User: The target is the bacterial transcriptional regulator MraZ.

Target sequence: MLRRASKRKKSSFTKVSEDKVFLGSYRPSFNLKSRRIALPKKLRDYLATSKIILSFGFEKCIFGFDIKAWEKESARSVGLPLTERSARDIRRFIFSGAEHIKLDDQGRFVIPNSLLEYAQIKKPTIIGAGDHFEIWDESIWQGHKDKLQRVNR

Starting minibinder: MSEIEEEIEAAIEMILFQAEQLRDFLKEFEDYPDKDSPEAREVIFFIIITIGSIIRLLKYLLRLLEEMRSQ

A model of the two together, with the target as the first chain:
Amino acid sequence: MLRRASKRKKSSFTKVSEDKVFLGSYRPSFNLKSRRIALPKKLRDYLATSKIILSFGFEKCIFGFDIKAWEKESARSVGLPLTERSARDIRRFIFSGAEHIKLDDQGRFVIPNSLLEYAQIKKPTIIGAGDHFEIWDESIWQGHKDKLQRVNR
Amino acid sequence: MSEIEEEIEAAIEMILFQAEQLRDFLKEFEDYPDKDSPEAREVIFFIIITIGSIIRLLKYLLRLLEEMRSQ
């Protein structure tokens, strides 16, 4: 029988980040002129603070992280001895390109113009991706969804 | 009960999407002639993030399945 680990009490003031993930697909309100976008409440409930990190994603998207999770991940660094310097250099590159963003009381924030241009966003979709979220242009994201459904047939 | 089922489906869909992305990242990494280049190392970073996300989603999925059985 597997041993049962002692669980922490559930309390109203504790949103245990280990028990929640970024998940779901959302089409938030967005003002293109002001570049202001609302983070959906379900994703906002995952955040430890009102601060997030936005960075370049791999393709034409924006990666978003909870600032505490970002700090923890960057401090963990890749533990392989031969690549330790390389991992630190990559982490510093990502950090220097990342934008520190503060949400307002309604969970809204401004997307830096450089990230909007990089991701070619006209109408955003926000996607929960487990330990981070992603902001895509809706039509680009729909193309990925269509490809995924075609493969699974 | 339908809310849990919707979350299970969303988690599975995202795991599948990220698994396809992981395959694409591995193919891109294979194509770099210098595996120590900054570009190749950047792909390794995305591979690590993607694997971490998949594992976290799988653990979450297991909790949802356990919760569904207790209903």

Advisor: All structures and binding effects described here are computed, and only experiments could confirm them.

User: What does Ile48→Ser do in the binder's second helix?

Advisor: It scores above the starting design and becomes the working design. Both side chains rest against the target's Val78, so the contacts don't explain the gain. A smaller, polar residue may simply fit this spot more easily.

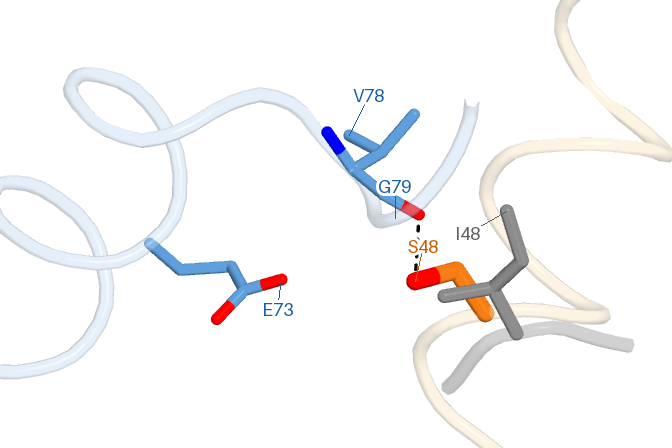
Ile48→Ser near the target's Glu73, Val78 and Gly79, with the old side chain gray, the new one orange and target residues blue. Only one of the repeated predictions is pictured each time, with dashes for its possible hydrogen bonds; the text counts only contacts that most of the models share.

User: How about Arg56→Lys + Leu57→Pro, in the same helix?

Advisor: This variant scores far below the working design, with no reliable placement on the target. Arg56 had hydrogen-bonded to the target's Tyr46 and Lys20 backbone and formed a salt bridge with Asp131, while Leu57 lay against Val21 and Gly130. Lysine offers fewer hydrogen bonds and proline disrupts helices, so either could be responsible.

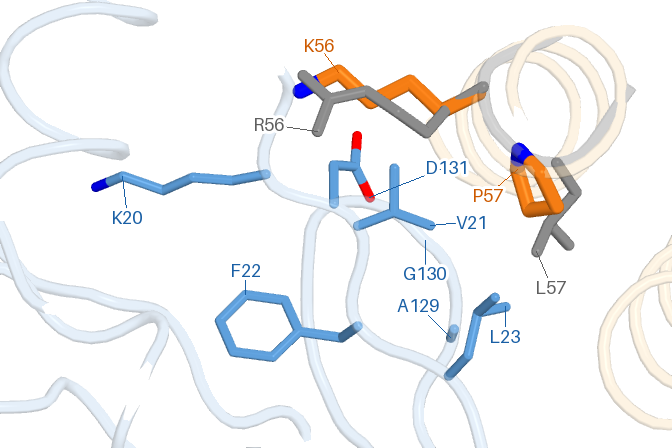
Arg56→Lys + Leu57→Pro, with the target's Lys20, Val21, Gly130 and Asp131.

User: And Ser53→Val, a turn earlier?

Advisor: By the model, it is far less likely to bind, and no convincing complex emerges. Ser53 hydrogen-bonds to the target's His132 and the backbone of Ala129 and Asp131. Valine loses the hydroxyl and adds a branch, which probably crowds this loop.

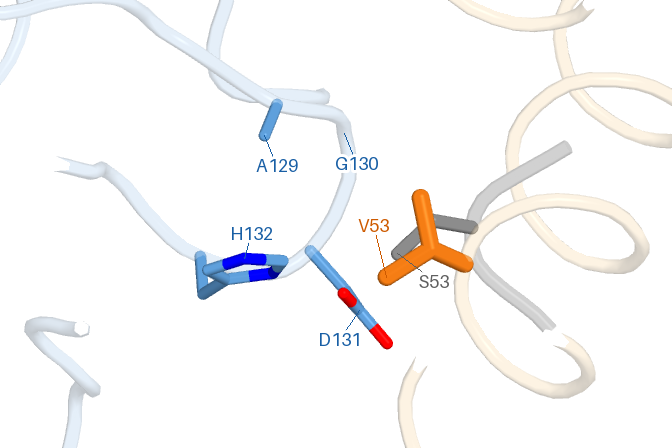
Ser53→Val beside the target loop from Ala129 to His132.

User: What happens with Glu28→Leu in the first helix?

Advisor: The prediction hardly moves, so Glu28 stays. Either side chain touches the target's Phe58, and a more hydrophobic partner here brings no evident benefit. The binder's Arg63 also gains a hydrogen bond to the backbone of the target's Asp19.

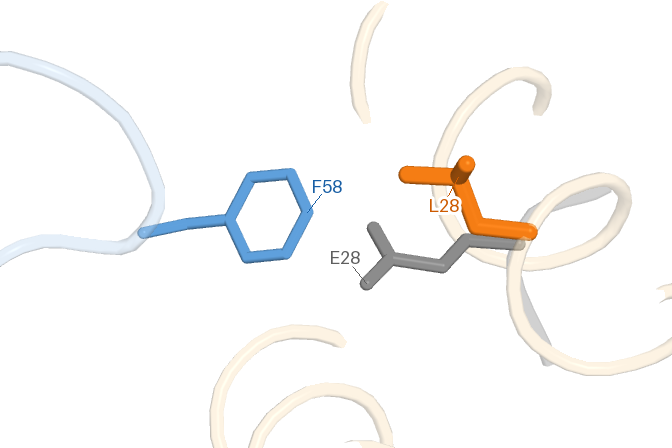
Glu28→Leu next to the target's Phe58.

User: What about Glu42→Asp in the second helix?

Advisor: It scores about level with the working design and is not kept. The shorter acid still reaches the target's Phe93, and losing the contact between the binder's Phe45 and the target's Ile90 has little apparent cost.

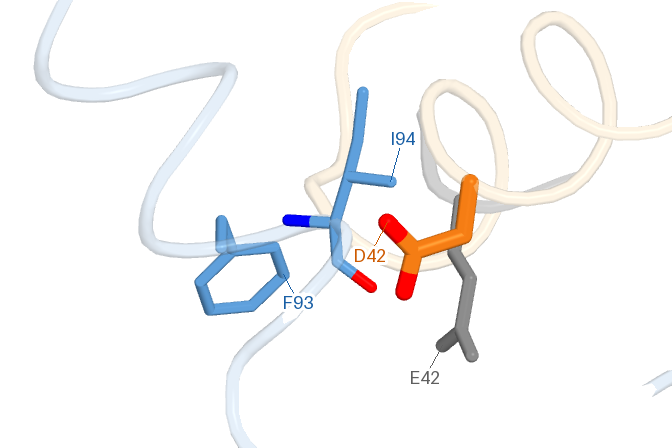
Glu42→Asp, with the target's Phe93 and Ile94.

User: Does Glu67→Arg, near the end of that helix, matter?

Advisor: Predicted binding is essentially unchanged, and Glu67 remains. The glutamate only grazes the target's Val16 and arginine finds no lasting partner, suggesting that charge matters little at this fringe position.

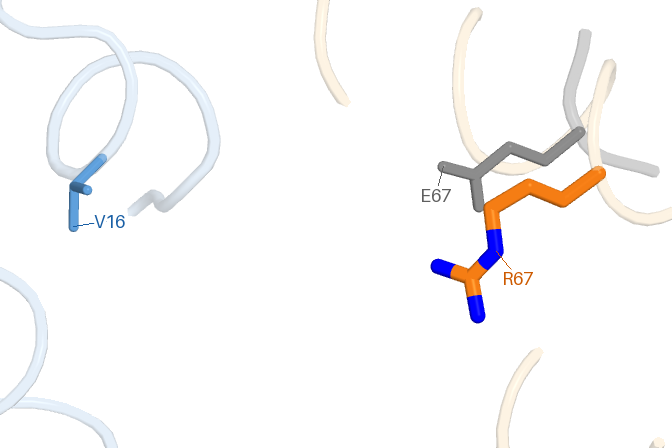
Glu67→Arg near the target's Val16.

User: What comes of Ser2→Thr + Glu7→Ala?

Advisor: The pair is predicted to bind more weakly and is dropped. Position 2, in the binder's opening loop, stays clear of the target, and position 7, in the first helix, brushes the target's Leu23 before and after. These contacts leave the decline unexplained.

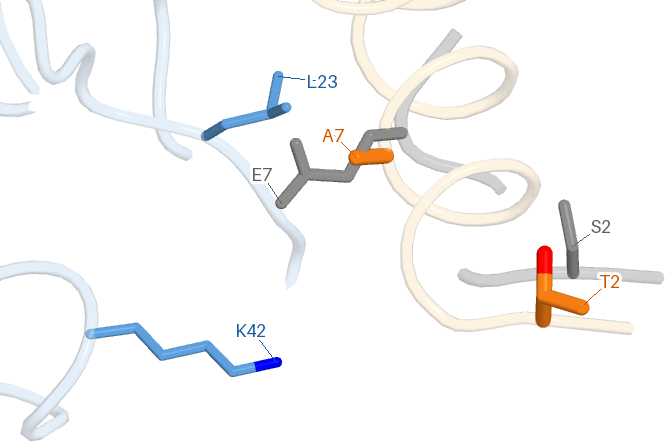
Glu7→Ala + Ser2→Thr, with the target's Leu23 and Lys42.

User: And Ser48→Val + Ser53→Tyr in the second helix?

Advisor: That scores far below the working design, and the model cannot place it with confidence. Ser48 had touched the target's Val78, and Ser53 had bonded to the loop from Ala129 to His132. Since valine alone failed at 53, the larger tyrosine is a likely culprit, though Val48 may contribute.

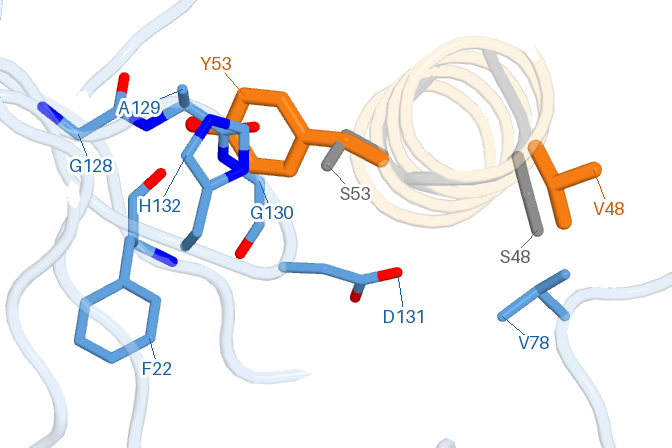
Ser53→Tyr + Ser48→Val laid onto the earlier design's pose, with the target's Val78 and Gly128 to His132.

User: How does Ala11→Pro + Glu39→Ser + Leu57→Ile + Arg63→Ile fare?

Advisor: The model rates it less likely to bind, so none of these is kept. In the first helix, Pro11 and Ala10 lose touch with the target's Leu23. In the second, position 39 remains out of contact, Ile57 keeps the target's Gly130 but swaps Val21 for Leu23, and Ile63 trades a salt bridge with Asp19 for contact with Ser17. The helical proline and the lost charge pair are both plausible causes.

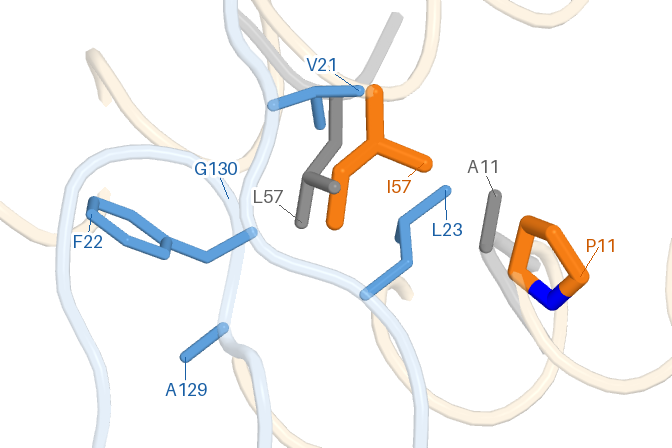
Leu57→Ile and Ala11→Pro, with the target's Val21, Leu23 and Gly130.

User: What about Glu6→Arg + Phe29→Tyr + Glu42→Met + Ile49→Val?

Advisor: Tighter binding is predicted, and all four enter the working design. Positions 6 and 29, in the first helix, make no persistent contact. In the second, Met42 reaches the target's Ile94 as well as Phe93, a nonpolar patch suited to methionine. Val49 keeps the target's Phe65 and His132 and adds Phe63 and Glu73.

Elsewhere, the binder's Ser48 now hydrogen-bonds to the target's Glu73, and its Glu3 pairs with the target's Lys42. The smaller valine may let the helix settle closer, but no mutation can be credited alone.

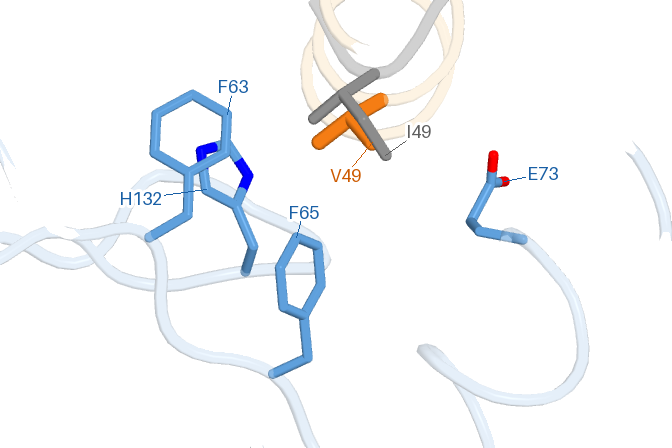
Ile49→Val among the target's Phe63, Phe65, Glu73 and His132.

User: And Ser48→Lys + Ser70→Asp?

Advisor: This variant scores far below the working design. Ser48's hydrogen bond to the target's Glu73 gives way to a glancing contact, despite lysine's complementary charge, and the binder's Val49 loses the target's Phe63 and Glu73. Position 70, at the helix's end, has no stable contact either way, so lysine's length is the likelier problem.

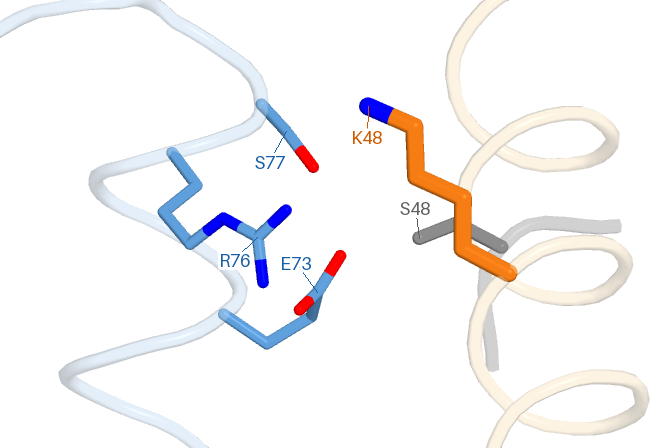
Ser48→Lys near the target's Glu73, Arg76 and Ser77.

User: What does Phe46→His + Ser53→Ala do in the second helix?

Advisor: It is more likely to bind, by the model, and becomes the working design. His46 preserves phenylalanine's contacts with the target's Gly57, Phe58 and Phe63, while its polar ring adds hydrogen bonds to the backbone of Phe56 and Gly57. Ala53 gives up serine's hydrogen bonds and only skims the target's Ala129, Asp131 and His132. The binder's Gln18 also switches its hydrogen bond from the target's Ala129 backbone to Glu134.

The credit cannot be divided, but the hydroxyl at 53 is dispensable here, which suggests that valine's problem was size.

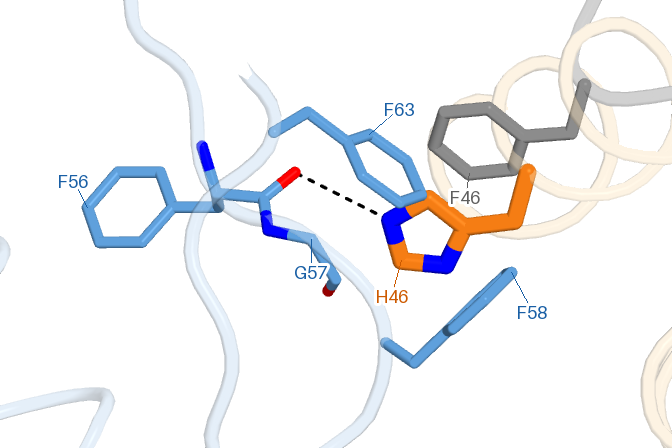
Phe46→His, with the target's Phe56, Gly57, Phe58 and Phe63.

User: How about Phe25→Leu in the first helix?

Advisor: The two score about the same, and Phe25 stays. Leucine also lies against the target's Phe58, so an aromatic ring seems unnecessary. The binder's Arg56 loses its hydrogen bond to the target's Tyr46 with little apparent effect.

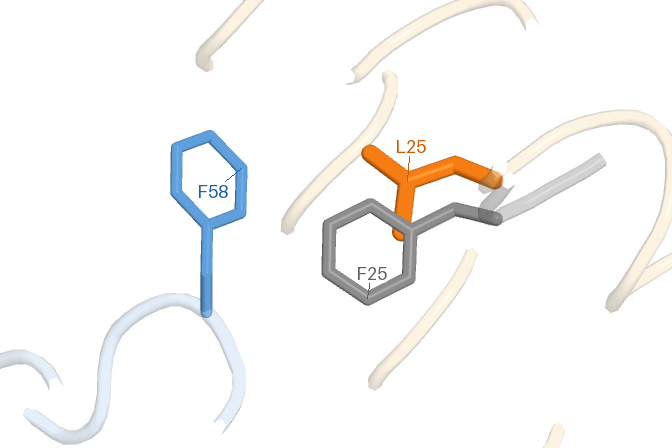
Phe25→Leu beside the target's Phe58.

User: And Ala53→Ile, in the second helix?

Advisor: Binding is predicted to be far weaker, with no dependable bound arrangement. Alanine sits lightly against the target's Ala129, Asp131 and His132. Like valine, isoleucine branches close to the backbone and probably cannot fit against this loop.

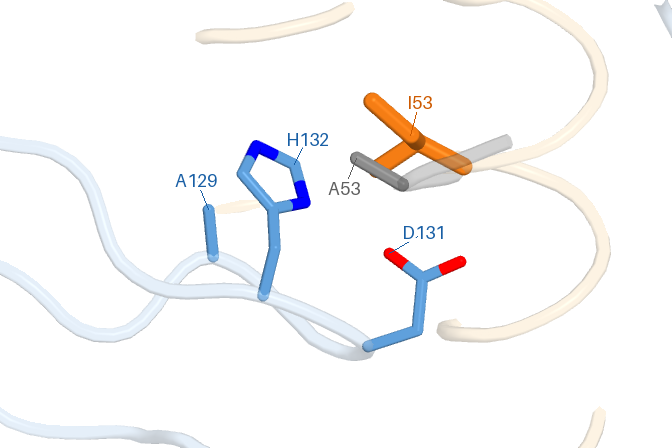
Ala53→Ile, with the target's Ala129, Asp131 and His132.

User: What happens with Gln18→Arg in the first helix?

Advisor: It falls far below the working design, and its position on the target becomes uncertain. Gln18 touches the target's Phe58 and hydrogen-bonds to Glu134. Arginine could in principle pair with that acid, but it may be too long for the space.

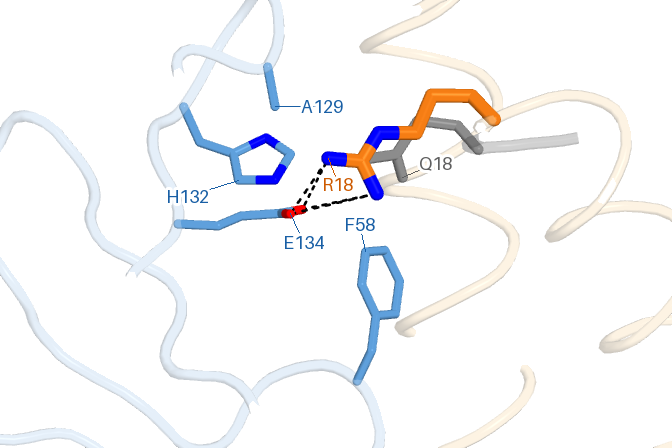
Gln18→Arg among the target's Phe58, Ala129, His132 and Glu134.

User: And its neighbor, with Phe17→Met?

Advisor: The model makes this variant far less likely to bind. Phe17 nestles among the target's Trp136, Trp141 and His144. Methionine keeps Trp141 and reaches Leu148 but loses the other two, and the binder's Met14 loses the target's Ile127 and Trp141. A flexible chain seems a poor substitute for a flat ring in this aromatic cluster.

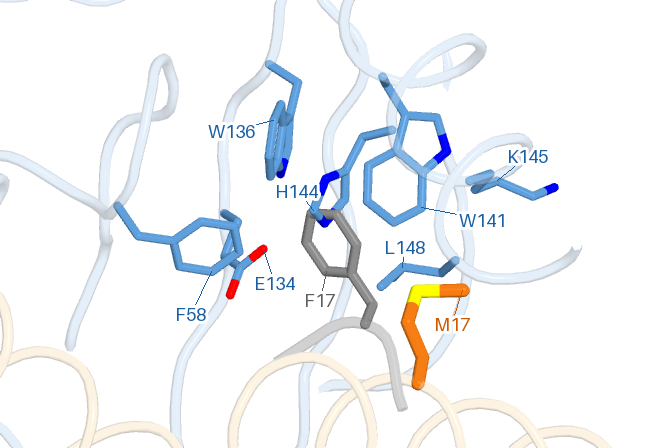
Phe17→Met, with the target's Trp136, Trp141, His144 and Leu148.

User: What about Glu7→Gln, earlier in that helix?

Advisor: Predicted binding holds steady, and Glu7 is retained. Contact with the target's Leu23 becomes lighter, and the negative charge appears unimportant.

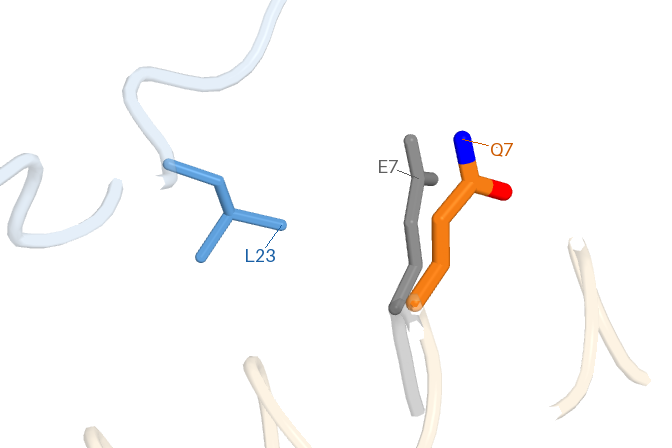
Glu7→Gln near the target's Leu23.

User: How does Ala10→Ile + Leu16→Asn + Pro38→Met + Ala53→Tyr fare?

Advisor: It scores far below the working design and yields no trustworthy complex. In the first helix, Ala10 had rested on the target's Leu23, and Leu16 had brushed Leu148 and Asn152. In the second, Pro38 had grazed the target's Phe93. Tyr53 fits the pattern of bulk failing beside the Ala129 loop, so the other mutations cannot be judged.

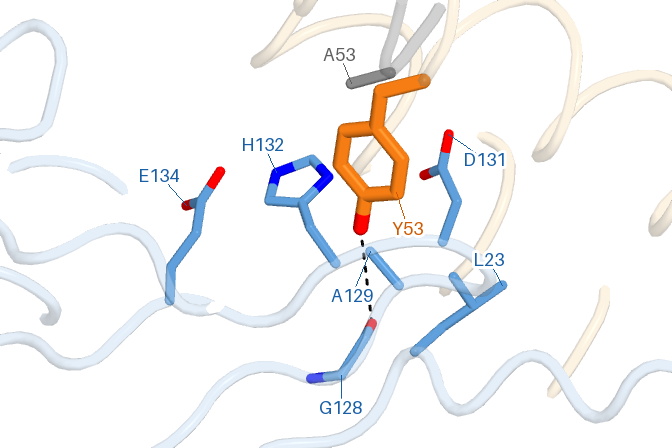
Ala53→Tyr, with the target's Ala129, Asp131, His132 and Glu134.

User: And Phe25→Ala in the first helix?

Advisor: It is predicted to bind more tightly and becomes the working design. Alanine still touches the target's Phe58, which the binder's Asp24 now reaches too, while its Thr50 loses that contact. Since leucine made no difference, a much smaller residue may be needed for this helix to settle against the ring. The gain comes despite like charges approaching: the binder's Arg23 nears the target's Lys147, and its Glu28 nears the target's Glu59.

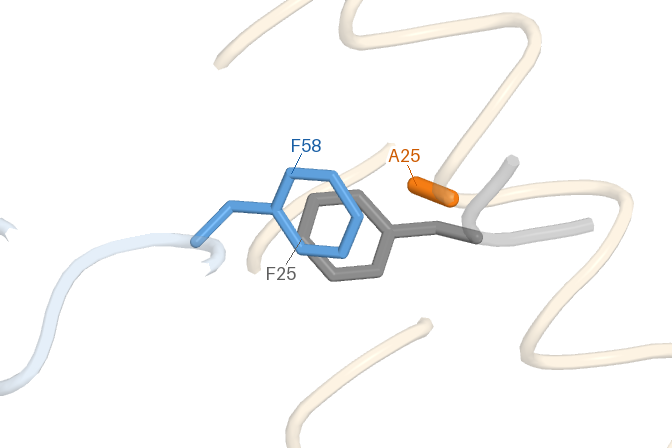
Phe25→Ala beside the target's Phe58.

User: Which design is best overall?

Advisor: That last variant, which scores far above the start and has a confidently predicted interface. It carries Glu6→Arg + Phe25→Ala + Phe29→Tyr + Glu42→Met + Phe46→His + Ile48→Ser + Ile49→Val + Ser53→Ala.

Final sequence: MSEIEREIEAAIEMILFQAEQLRDALKEYEDYPDKDSPEARMVIFHISVTIGAIIRLLKYLLRLLEEMRSQ

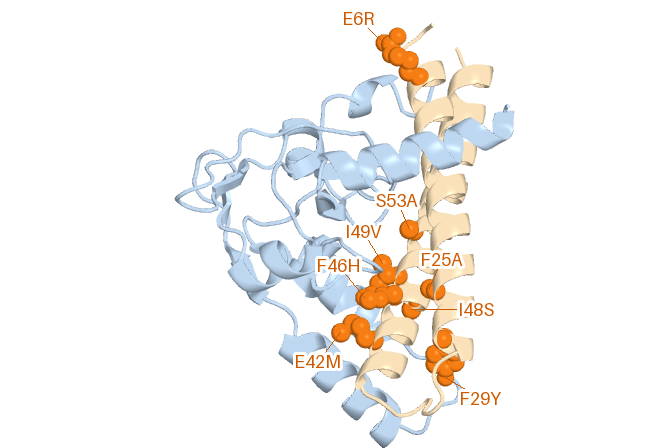
The final complex, with the target pale blue, the binder pale orange and side chains that differ from the start as orange spheres.

User: What does this target want from a binder?

Advisor: In the first helix, the predictions favor an aromatic Phe17 against the target's Trp136, Trp141 and His144, Gln18 bonding to its Glu134, and a small Ala25 beside its Phe58.

In the second, they favor nonpolar Met42, Phe45 and Val49 on the target's surface of Phe63, Phe65, Trp70, Phe93 and Ile94, with His46 bonding to its Phe56 backbone, although Met42, His46 and Val49 arrived only in combinations. Small residues suit the binder's positions 48 and 53. Further along, Arg56 and Leu57 hold the target's loops around Val21 and Gly130, and Arg63 pairs with its Asp19.

The predictions argue most clearly against anything bulkier than serine at the binder's position 53, arginine at 18 and methionine at 17. Lysine at 48 and proline at 11 or 57 also look risky, though each was seen only alongside other mutations.